# A nanobody against a Paenibacillus protein: reading the interface

The surface this nanobody covers is built from helices and loops, with hydrophobic side chains lying among acidic ones. It belongs to an RNA polymerase alpha subunit C-terminal domain-containing protein from Paenibacillus, and the sequence shown may be only one domain. All structures and binding outcomes here are computed, not measured.

Target sequence: MNQNVSLKFLFPVPKVFYSFPIHFLRIASSNTSNKGISRILNSLLENEYMTIDDVVNSTMKELTQNRNFGKKGLLILLNLLETISHKPELILETKTLEQGLRDEIELIIQEPLIKEQLLELGINI

Starting nanobody (VHH, 115 residues): QVQLQESGGGLVQAGGSLRLSCAASGSITSLNITTWYRQAPGKQREWVATMFTSGYVWYASSVEGRFTLSRDNAKNTVYLQMNSLKPEDTAVYYCNLVQGGTKYWGQGTQVTVSS

In silico complex, binder last:
Amino acid sequence: MNQNVSLKFLFPVPKVFYSFPIHFLRIASSNTSNKGISRILNSLLENEYMTIDDVVNSTMKELTQNRNFGKKGLLILLNLLETISHKPELILETKTLEQGLRDEIELIIQEPLIKEQLLELGINI
Amino acid sequence: QVQLQESGGGLVQAGGSLRLSCAASGSITSLNITTWYRQAPGKQREWVATMFTSGYVWYASSVEGRFTLSRDNAKNTVYLQMNSLKPEDTAVYYCNLVQGGTKYWGQGTQVTVSS
Repeated sequence: MNQNVSLKFLFPVPKVFYSFPIHFLRIASSNTSNKGISRILNSLLENEYMTIDDVVNSTMKELTQNRNFGKKGLLILLNLLETISHKPELILETKTLEQGLRDEIELIIQEPLIKEQLLELGINI
Repeated sequence: QVQLQESGGGLVQAGGSLRLSCAASGSITSLNITTWYRQAPGKQREWVATMFTSGYVWYASSVEGRFTLSRDNAKNTVYLQMNSLKPEDTAVYYCNLVQGGTKYWGQGTQVTVSS
């Protein structure tokens, strides 16, 4: 596909997740302890992609131009984005995340607008 | 509008310590992320550490164990405590704040570590 198109037009990630730290995407992995996924997500943070919003407003071309982030990392990222686009209810599985990240997500989801958006997706927290 | 002011840089001997401050003024939201970056002359900007809203912190491996982020919410200020400084830590240190999808940058503060 066109590598100059913003990922938000290719992956319908619910906007409610845009403010979440990039490491929230670990929840979309079939193996949450996968060090390869942790490495890829840490590489995104090192390249100034701190939230899901930063990633979905980027292009495939821009992402692969970053240090320590190539085609392999891109394919992993795209699979994670695809998964949370199809399974937004994964937000209910935060207990699988590291405690610090879980605390951050739990603070975000207490915002009234975030709760309302989750309810619109059929997710009751 | 948000404005960031870094302070606390200076000249220090190797093995010494400095504490940098990033004071934020303006309309600060309850959900925000503060990051320190540094840039040495002729090098690309390097991520140092990020503090998320809850106080959860991630550190670059090059500074882990030596640098500590902390926050004073009453003052809207994030601190970077830098211990066991090395000449390789010499750089301009920049504070970055992200809130509401907008990124704000300070002007930077110089840290020079002499051997």

Numbering runs sequentially along each chain, without an antibody scheme. At the start, the binder's CDR2 loop meets target Pro21, His23, Leu45 and the stretch from Glu98 to Leu107. CDR1 reaches target Glu111, while the framework and CDR3 lie around target Glu48. Each step mutates the incumbent, the best design so far, and is judged against it.

## The rim and the CDR2 aromatics

Step 1 sets p.Leu31Tyr and p.Lys103Tyr against the starting design, and the predicted advantage lies heavily with the incumbent. In CDR1, Leu31 rests against target Glu111. In CDR3, Lys103 forms a salt bridge with target Asp54 and a hydrogen bond to the backbone of target Glu48. Tyrosine adds bulk at one site and removes the charge at the other, but the variant cannot be placed reliably, so the cause stays open.

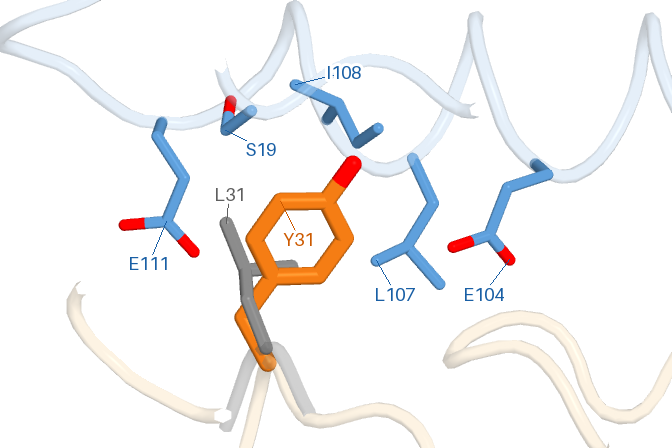
The p.Leu31Tyr variant overlaid on the earlier pose near target Leu107, Ile108 and Glu111, with the old side chain gray, the new one orange and target residues blue. Throughout, dashed lines are the polar contacts of just the one model drawn; the text counts only contacts that most of the models share.

Step 2 changes the binder by p.Phe52Arg and p.Tyr56Asn, and a severe impairment of binding is predicted. In the incumbent, Phe52 lies against target Pro21 and Glu104, while Tyr56 covers target Glu98, Gly100 and Leu101 and hydrogen-bonds to Glu98. No dependable pose emerges for the variant. Arginine might seem suited to an acidic surface, but trading both rings for polar groups plausibly costs too much packing.

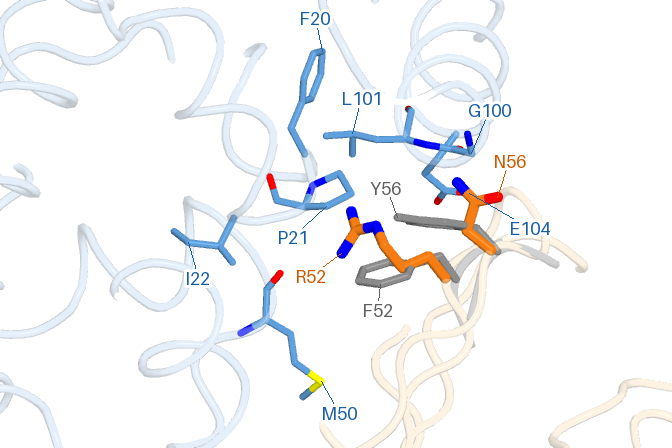
The p.Phe52Arg, p.Tyr56Asn variant overlaid on the earlier pose near target Pro21, Leu101 and Glu104.

In step 3, p.Phe52Trp and p.Trp58Gln probably leave the binder holding the target far more tightly. Trp52 keeps the contacts with target Pro21 and Glu104 and extends to Met50 and Thr51. Gln58, also in CDR2, stays on target Leu45 but leaves His23. The binder's Val98 loses target Met50, and its Lys103 loses the backbone hydrogen bond. The broader ring at 52 is an attractive explanation, although neither mutation is tested alone. Both are carried forward in the new incumbent.

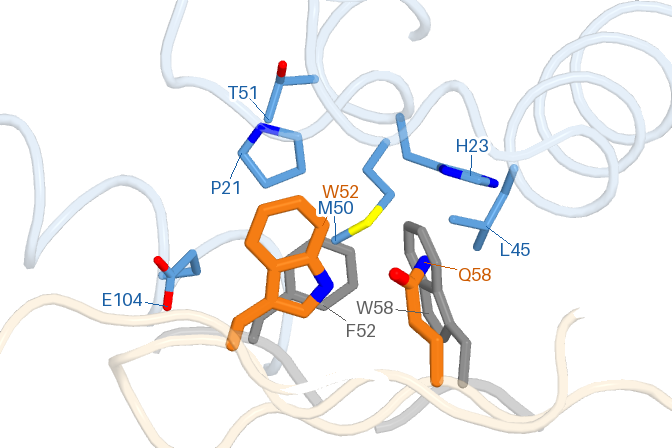
The p.Phe52Trp and p.Trp58Gln sites with target Pro21, His23, Leu45, Met50 and Thr51.

Step 4's variant, with p.Tyr56Asp and p.Gln58Trp, shows greatly reduced binding in the prediction. Asp56 touches only target Gly100 and brings a negative charge toward an acidic region. Trp58 regains target His23, but the binder's Trp52 loses Met50 and Thr51. Either change could be responsible, so this reversion does not settle what Gln58 contributes.

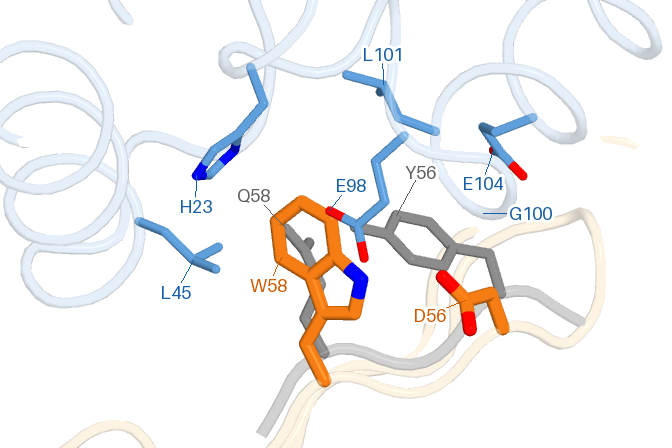
The p.Tyr56Asp and p.Gln58Trp sites with target His23, Leu45, Glu98 and Gly100.

Step 5 compares p.Thr35Ile plus p.Trp52Ile with the incumbent, which keeps a large computed advantage. Ile35 in CDR1 turns a glancing contact with target Met50 into packing. Ile52 retains target Pro21 and Glu104 but no longer reaches Met50 or Thr51. A compact, branched side chain seems a poor substitute for the flat indole, even with new contacts nearby.

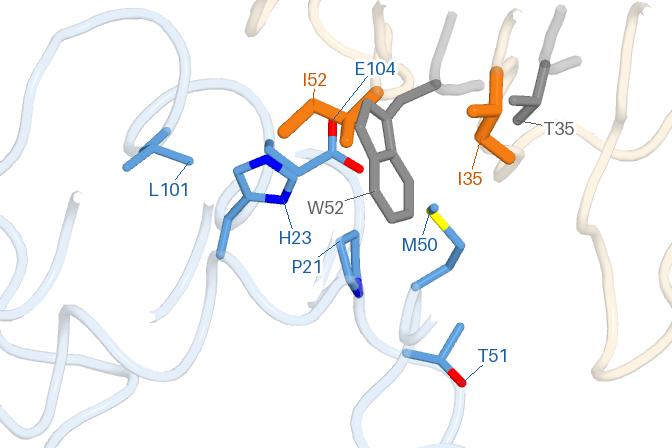
The p.Thr35Ile and p.Trp52Ile sites with target Pro21, Met50, Thr51 and Glu104.

## Along the target helix bearing Glu104

Step 6 introduces p.Ile33Val and p.Thr53Gly, with essentially no net effect on modelled binding. Val33 in CDR1 only brushes target Met50, where isoleucine packs. Gly53 in CDR2 gives up target Leu107 but keeps the backbone hydrogen bond to Glu104, which needs no side chain. The two effects may be small or may cancel. The incumbent stays.

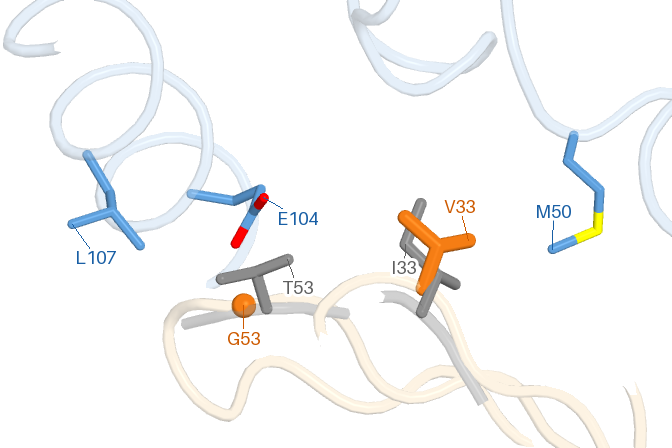
The p.Ile33Val and p.Thr53Gly sites with target Met50, Glu104 and Leu107.

In step 7, p.Thr53Ile and p.Lys103Arg are expected to leave the binder less tightly bound. Like threonine, Ile53 bonds through its backbone to target Glu104 and leans on Leu107. Arg103 finds no lasting partner, but the lysine it replaces by now only grazes target Asp54. These contacts do not explain the loss.

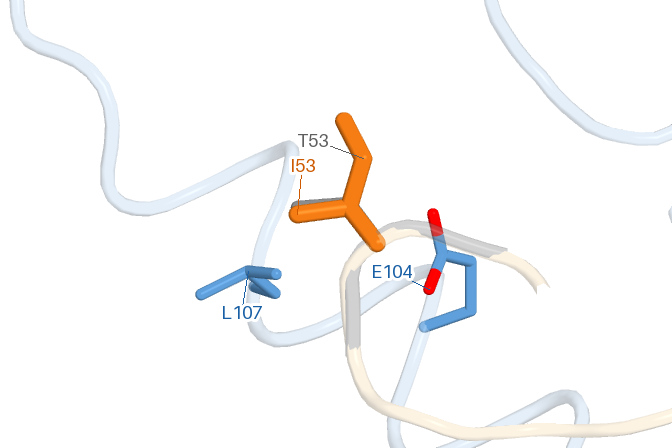
The p.Thr53Ile site with target Glu104 and Leu107.

Step 8's variant, carrying p.Leu31Ile and p.Tyr56His, shows roughly unchanged binding in the model. Leu31 hardly reaches target Glu111 in the incumbent, whereas Ile31 settles against Leu107, Ile108 and Glu111. His56 keeps only target Gly100, losing Leu101 and the hydrogen bond to Glu98. A gain in CDR1 may be offsetting a loss in CDR2. Neither mutation is adopted here.

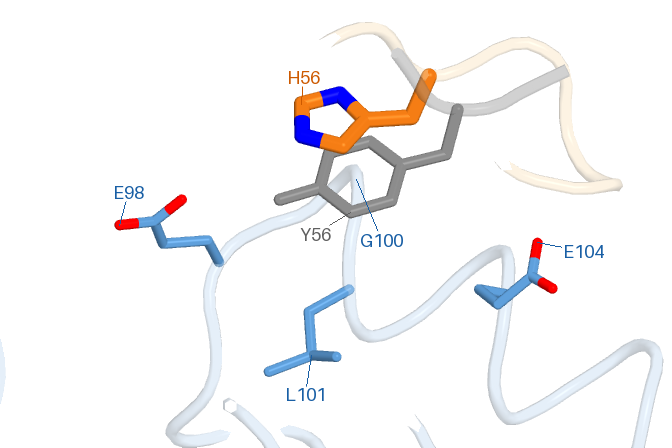
The p.Tyr56His site with target Glu98, Gly100 and Leu101.

## CDR2 and the patch around target Pro21 and Met50

Step 9 weighs p.Thr35Glu and p.Trp52Met against the incumbent, and the prediction strongly favors the incumbent. Glutamate puts a charge where threonine skims the hydrophobic target Met50. Methionine replaces the rigid ring spanning target Pro21, Met50, Thr51 and Glu104 with a flexible chain. Both are plausible liabilities, but the variant's placement is too uncertain to tell.

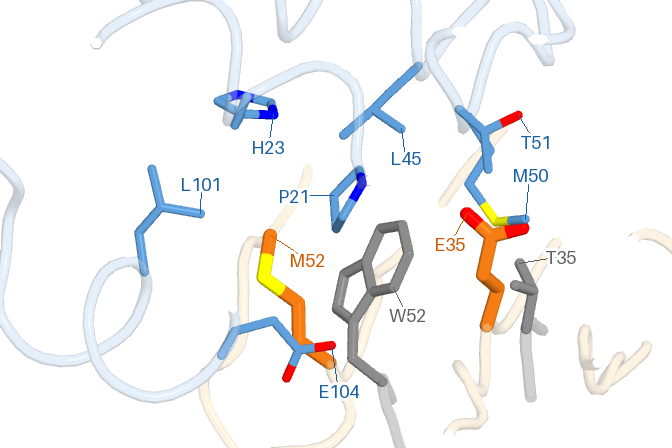
The p.Thr35Glu and p.Trp52Met sites with target Pro21, Met50, Thr51 and Glu104.

Step 10 alters the binder by p.Trp52Met and p.Tyr56Val, and the computed result is a large impairment. Met52 touches target His23 and Glu104 but leaves Pro21, Met50 and Thr51. Val56 reaches only target Gly100, and the binder's Gln58 loses Leu45. Both replacements are hydrophobic, which suggests that shape and reach matter as well as nonpolar character.

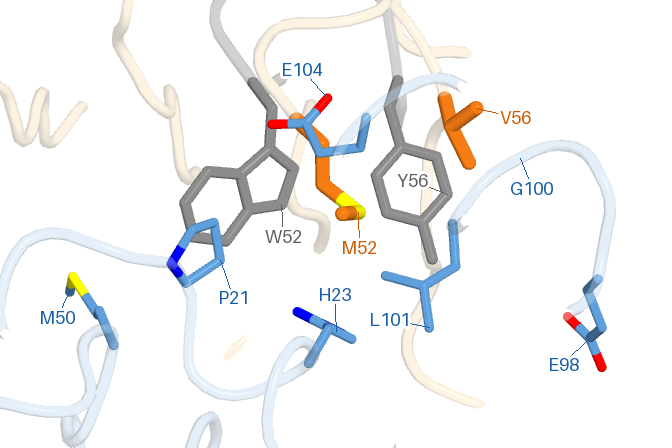
The p.Trp52Met and p.Tyr56Val sites with target Pro21, His23, Met50 and Gly100.

In step 11, p.Ser54Asp and p.Tyr56Phe probably make binding much looser. In the incumbent, Ser54 hydrogen-bonds to target Glu104 through both backbone and side chain, so aspartate there could face charge repulsion. Phe56 keeps a ring but lacks the hydroxyl for bonding to target Glu98. With no trustworthy pose, these remain chemical inferences.

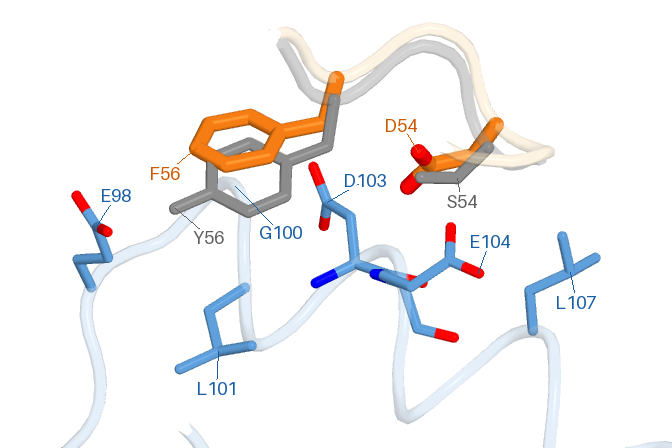
The p.Ser54Asp, p.Tyr56Phe variant overlaid on the earlier pose near target Glu98, Asp103 and Glu104.

Step 12's variant, with p.Thr50Trp and p.Ser54Val, shows sharply reduced predicted binding. The binder's Thr50 sits on target Met50, whereas Trp50 meets Pro21, His23 and Leu45. Val54 packs against target Asp103, Glu104 and Leu107 and keeps the backbone hydrogen bond, but loses the side-chain one. The pose shifts, and the binder's Trp52 leaves target Met50 and Thr51. New contacts may come at the expense of better ones.

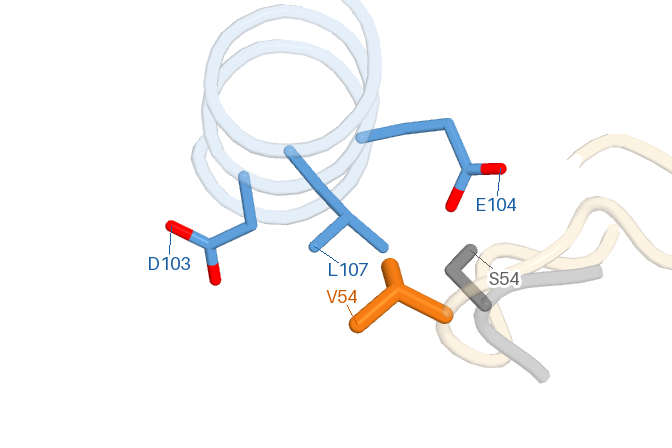
The p.Ser54Val site with target Asp103, Glu104 and Leu107.

Step 13 pits p.Thr50Trp and p.Gln58Val against the incumbent, and the modelled advantage goes to the incumbent by a wide margin. Trp50 now lies on target Leu45 and Met50, while Val58 exchanges Leu45 for His23. The binder's Lys103 gains a salt bridge with target Glu48, yet its Trp52 again loses Met50 and Thr51. That repeated loss suggests that a bulky residue at binder position 50 crowds the neighboring indole.

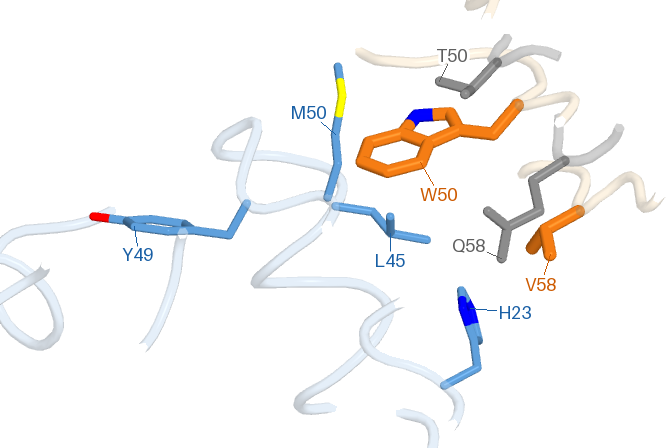
The p.Thr50Trp and p.Gln58Val sites with target His23, Leu45 and Met50.

Step 14 brings in p.Trp52Tyr and p.Tyr56Ser, and a major impairment of binding is expected. Tyr52 covers target Pro21 and Glu104, as the original phenylalanine does, without reaching Met50 or Thr51. Ser56 touches target Gly100 and hydrogen-bonds to its backbone, but loses Glu98 and Leu101. The new bond apparently cannot make up for the smaller covered surface.

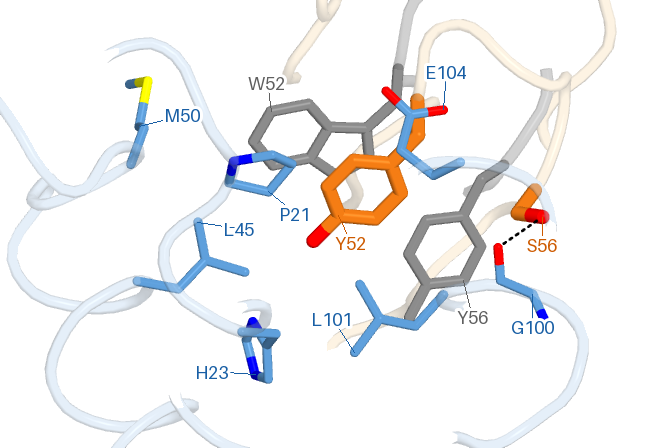
The p.Trp52Tyr and p.Tyr56Ser sites with target Pro21, Met50, Gly100 and Leu101.

In step 15, p.Ser54Pro and p.Thr102Val probably weaken the binder's hold considerably. The model finds no convincing arrangement for the complex. Proline has neither a backbone NH nor a hydroxyl to offer target Glu104, and it constrains the loop. Thr102 in CDR3 has no persistent target contact, so position 54 is the likelier cause, though it is not isolated.

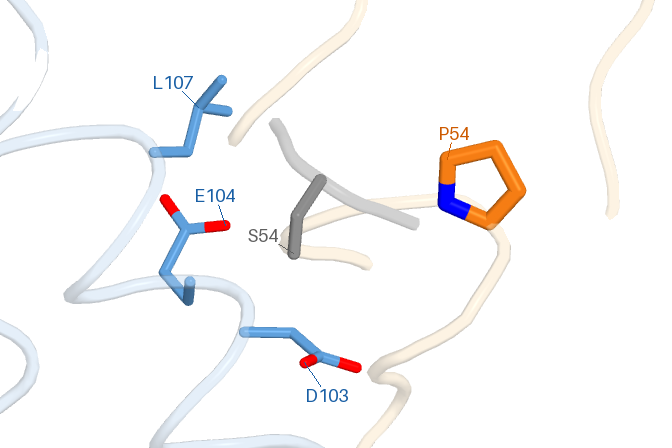
The p.Ser54Pro variant overlaid on the earlier pose near target Asp103, Glu104 and Leu107.

Step 16's variant, with p.Trp52Ser and p.Tyr56Arg, shows far weaker computed binding. Its pose is unreliable. Serine is presumably too small to span target Pro21, Met50 and Thr51. Arginine could in principle pair with target Glu98, but as in step 2, adding positive charge while removing both rings brings no predicted benefit.

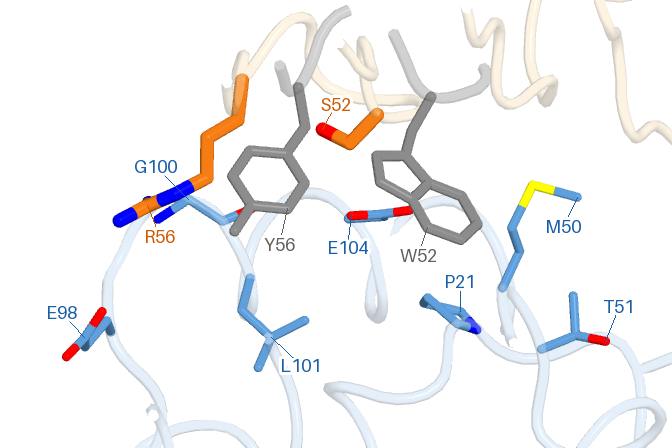
The p.Trp52Ser and p.Tyr56Arg sites with target Pro21, Met50, Glu98 and Leu101.

## The helix face from target Asp103 to Glu111

Step 17 matches p.Leu31Ile and p.Thr53Gly against the incumbent, and the predicted advantage goes to the variant. Ile31 replaces a marginal contact with target Glu111 by packing on Leu107, Ile108 and Glu111. Gly53 releases target Leu107 but keeps its backbone bond to Glu104, and the binder's Ser54 gains target Asp103. Glycine may give its neighbors room to settle on the helix. Each mutation appears earlier in a tie (steps 6 and 8), with a partner that gives up contacts and may mask a benefit. The credit belongs to the pair, and both enter the new incumbent.

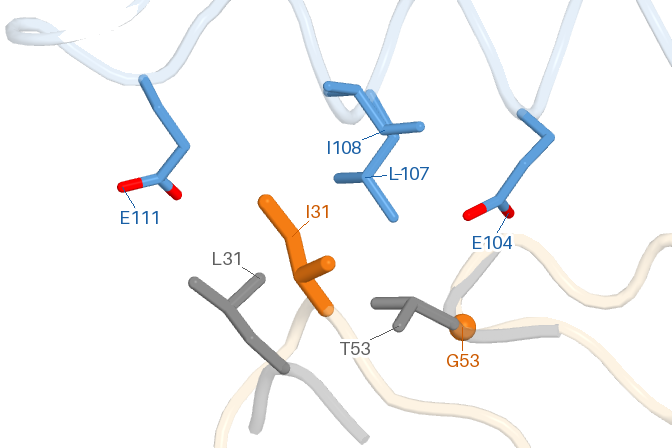
The p.Leu31Ile and p.Thr53Gly sites with target Glu104, Leu107, Ile108 and Glu111.

Step 18 changes the binder by p.Ser54Gln and p.Val98Ser, with no appreciable net effect on predicted binding. Gln54 keeps its backbone bond to target Glu104 and packs on Glu104 and Leu107, but drops serine's other hydrogen bonds and the contact with Asp103. Neither residue at CDR3 position 98 engages the target steadily. Small gains and losses appear elsewhere, and the incumbent stays. Serine's side-chain bond therefore seems dispensable in this setting.

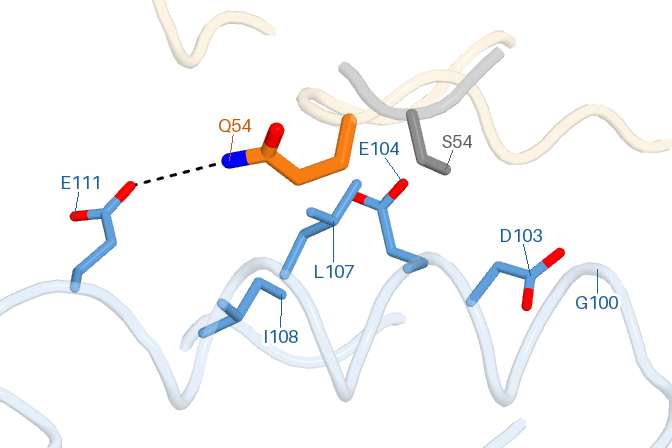
The p.Ser54Gln site with target Asp103, Glu104 and Leu107.

## The assembled interface

The best design is that of step 17, carrying p.Leu31Ile, p.Phe52Trp, p.Thr53Gly and p.Trp58Gln. Its interface is modelled with confidence, and it is predicted to bind far better than the starting nanobody.

Final sequence: QVQLQESGGGLVQAGGSLRLSCAASGSITSINITTWYRQAPGKQREWVATMWGSGYVQYASSVEGRFTLSRDNAKNTVYLQMNSLKPEDTAVYYCNLVQGGTKYWGQGTQVTVSS

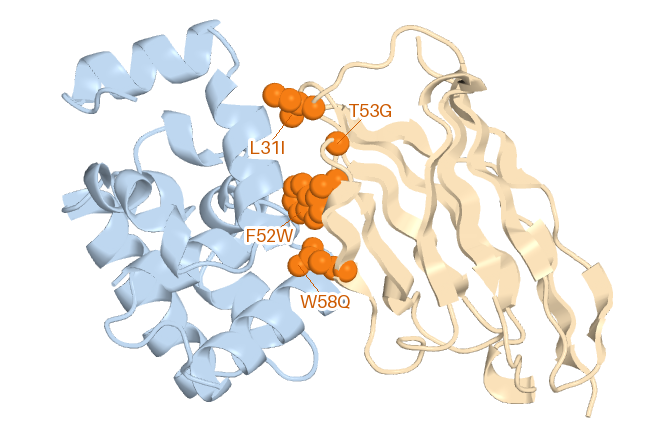
The whole final complex, with the target pale blue, the binder pale orange and the side chains that differ from the start as orange spheres.

## What the target asks of a binder

Because mutations come in pairs, these preferences are inferred from patterns across steps. The predictions favor two aromatic anchors in CDR2. Trp52 spreads over target Pro21, Met50, Thr51 and Glu104, and every variant that replaces it fares much worse. Tyr56 covers target Gly100 and Leu101 and hydrogen-bonds to Glu98. Only histidine replaces it without a net loss, and then in the company of Ile31.

Between the anchors, the predictions favor Gly53 and a neutral polar residue at 54, serine or glutamine, both positions bonding through the backbone to target Glu104. Alongside Gly53, they favor the branched, hydrophobic Ile31 against target Leu107 and Ile108. Gln58 supplies a polar partner for target His23 in the final model and rests on Leu45. The framework contributes too, though it is never varied: Arg45 forms a salt bridge with target Glu48, Tyr37 packs against that residue, and Trp47 lies on target Leu45 and Glu46.

The predictions argue against tryptophan at binder position 50, aspartate at 54 or 56, valine or proline at 54, and trading the aromatic anchors for smaller or charged side chains. Despite this surface's acidity, they favor close, well-shaped packing and an intact backbone grip on target Glu104 over added positive charge.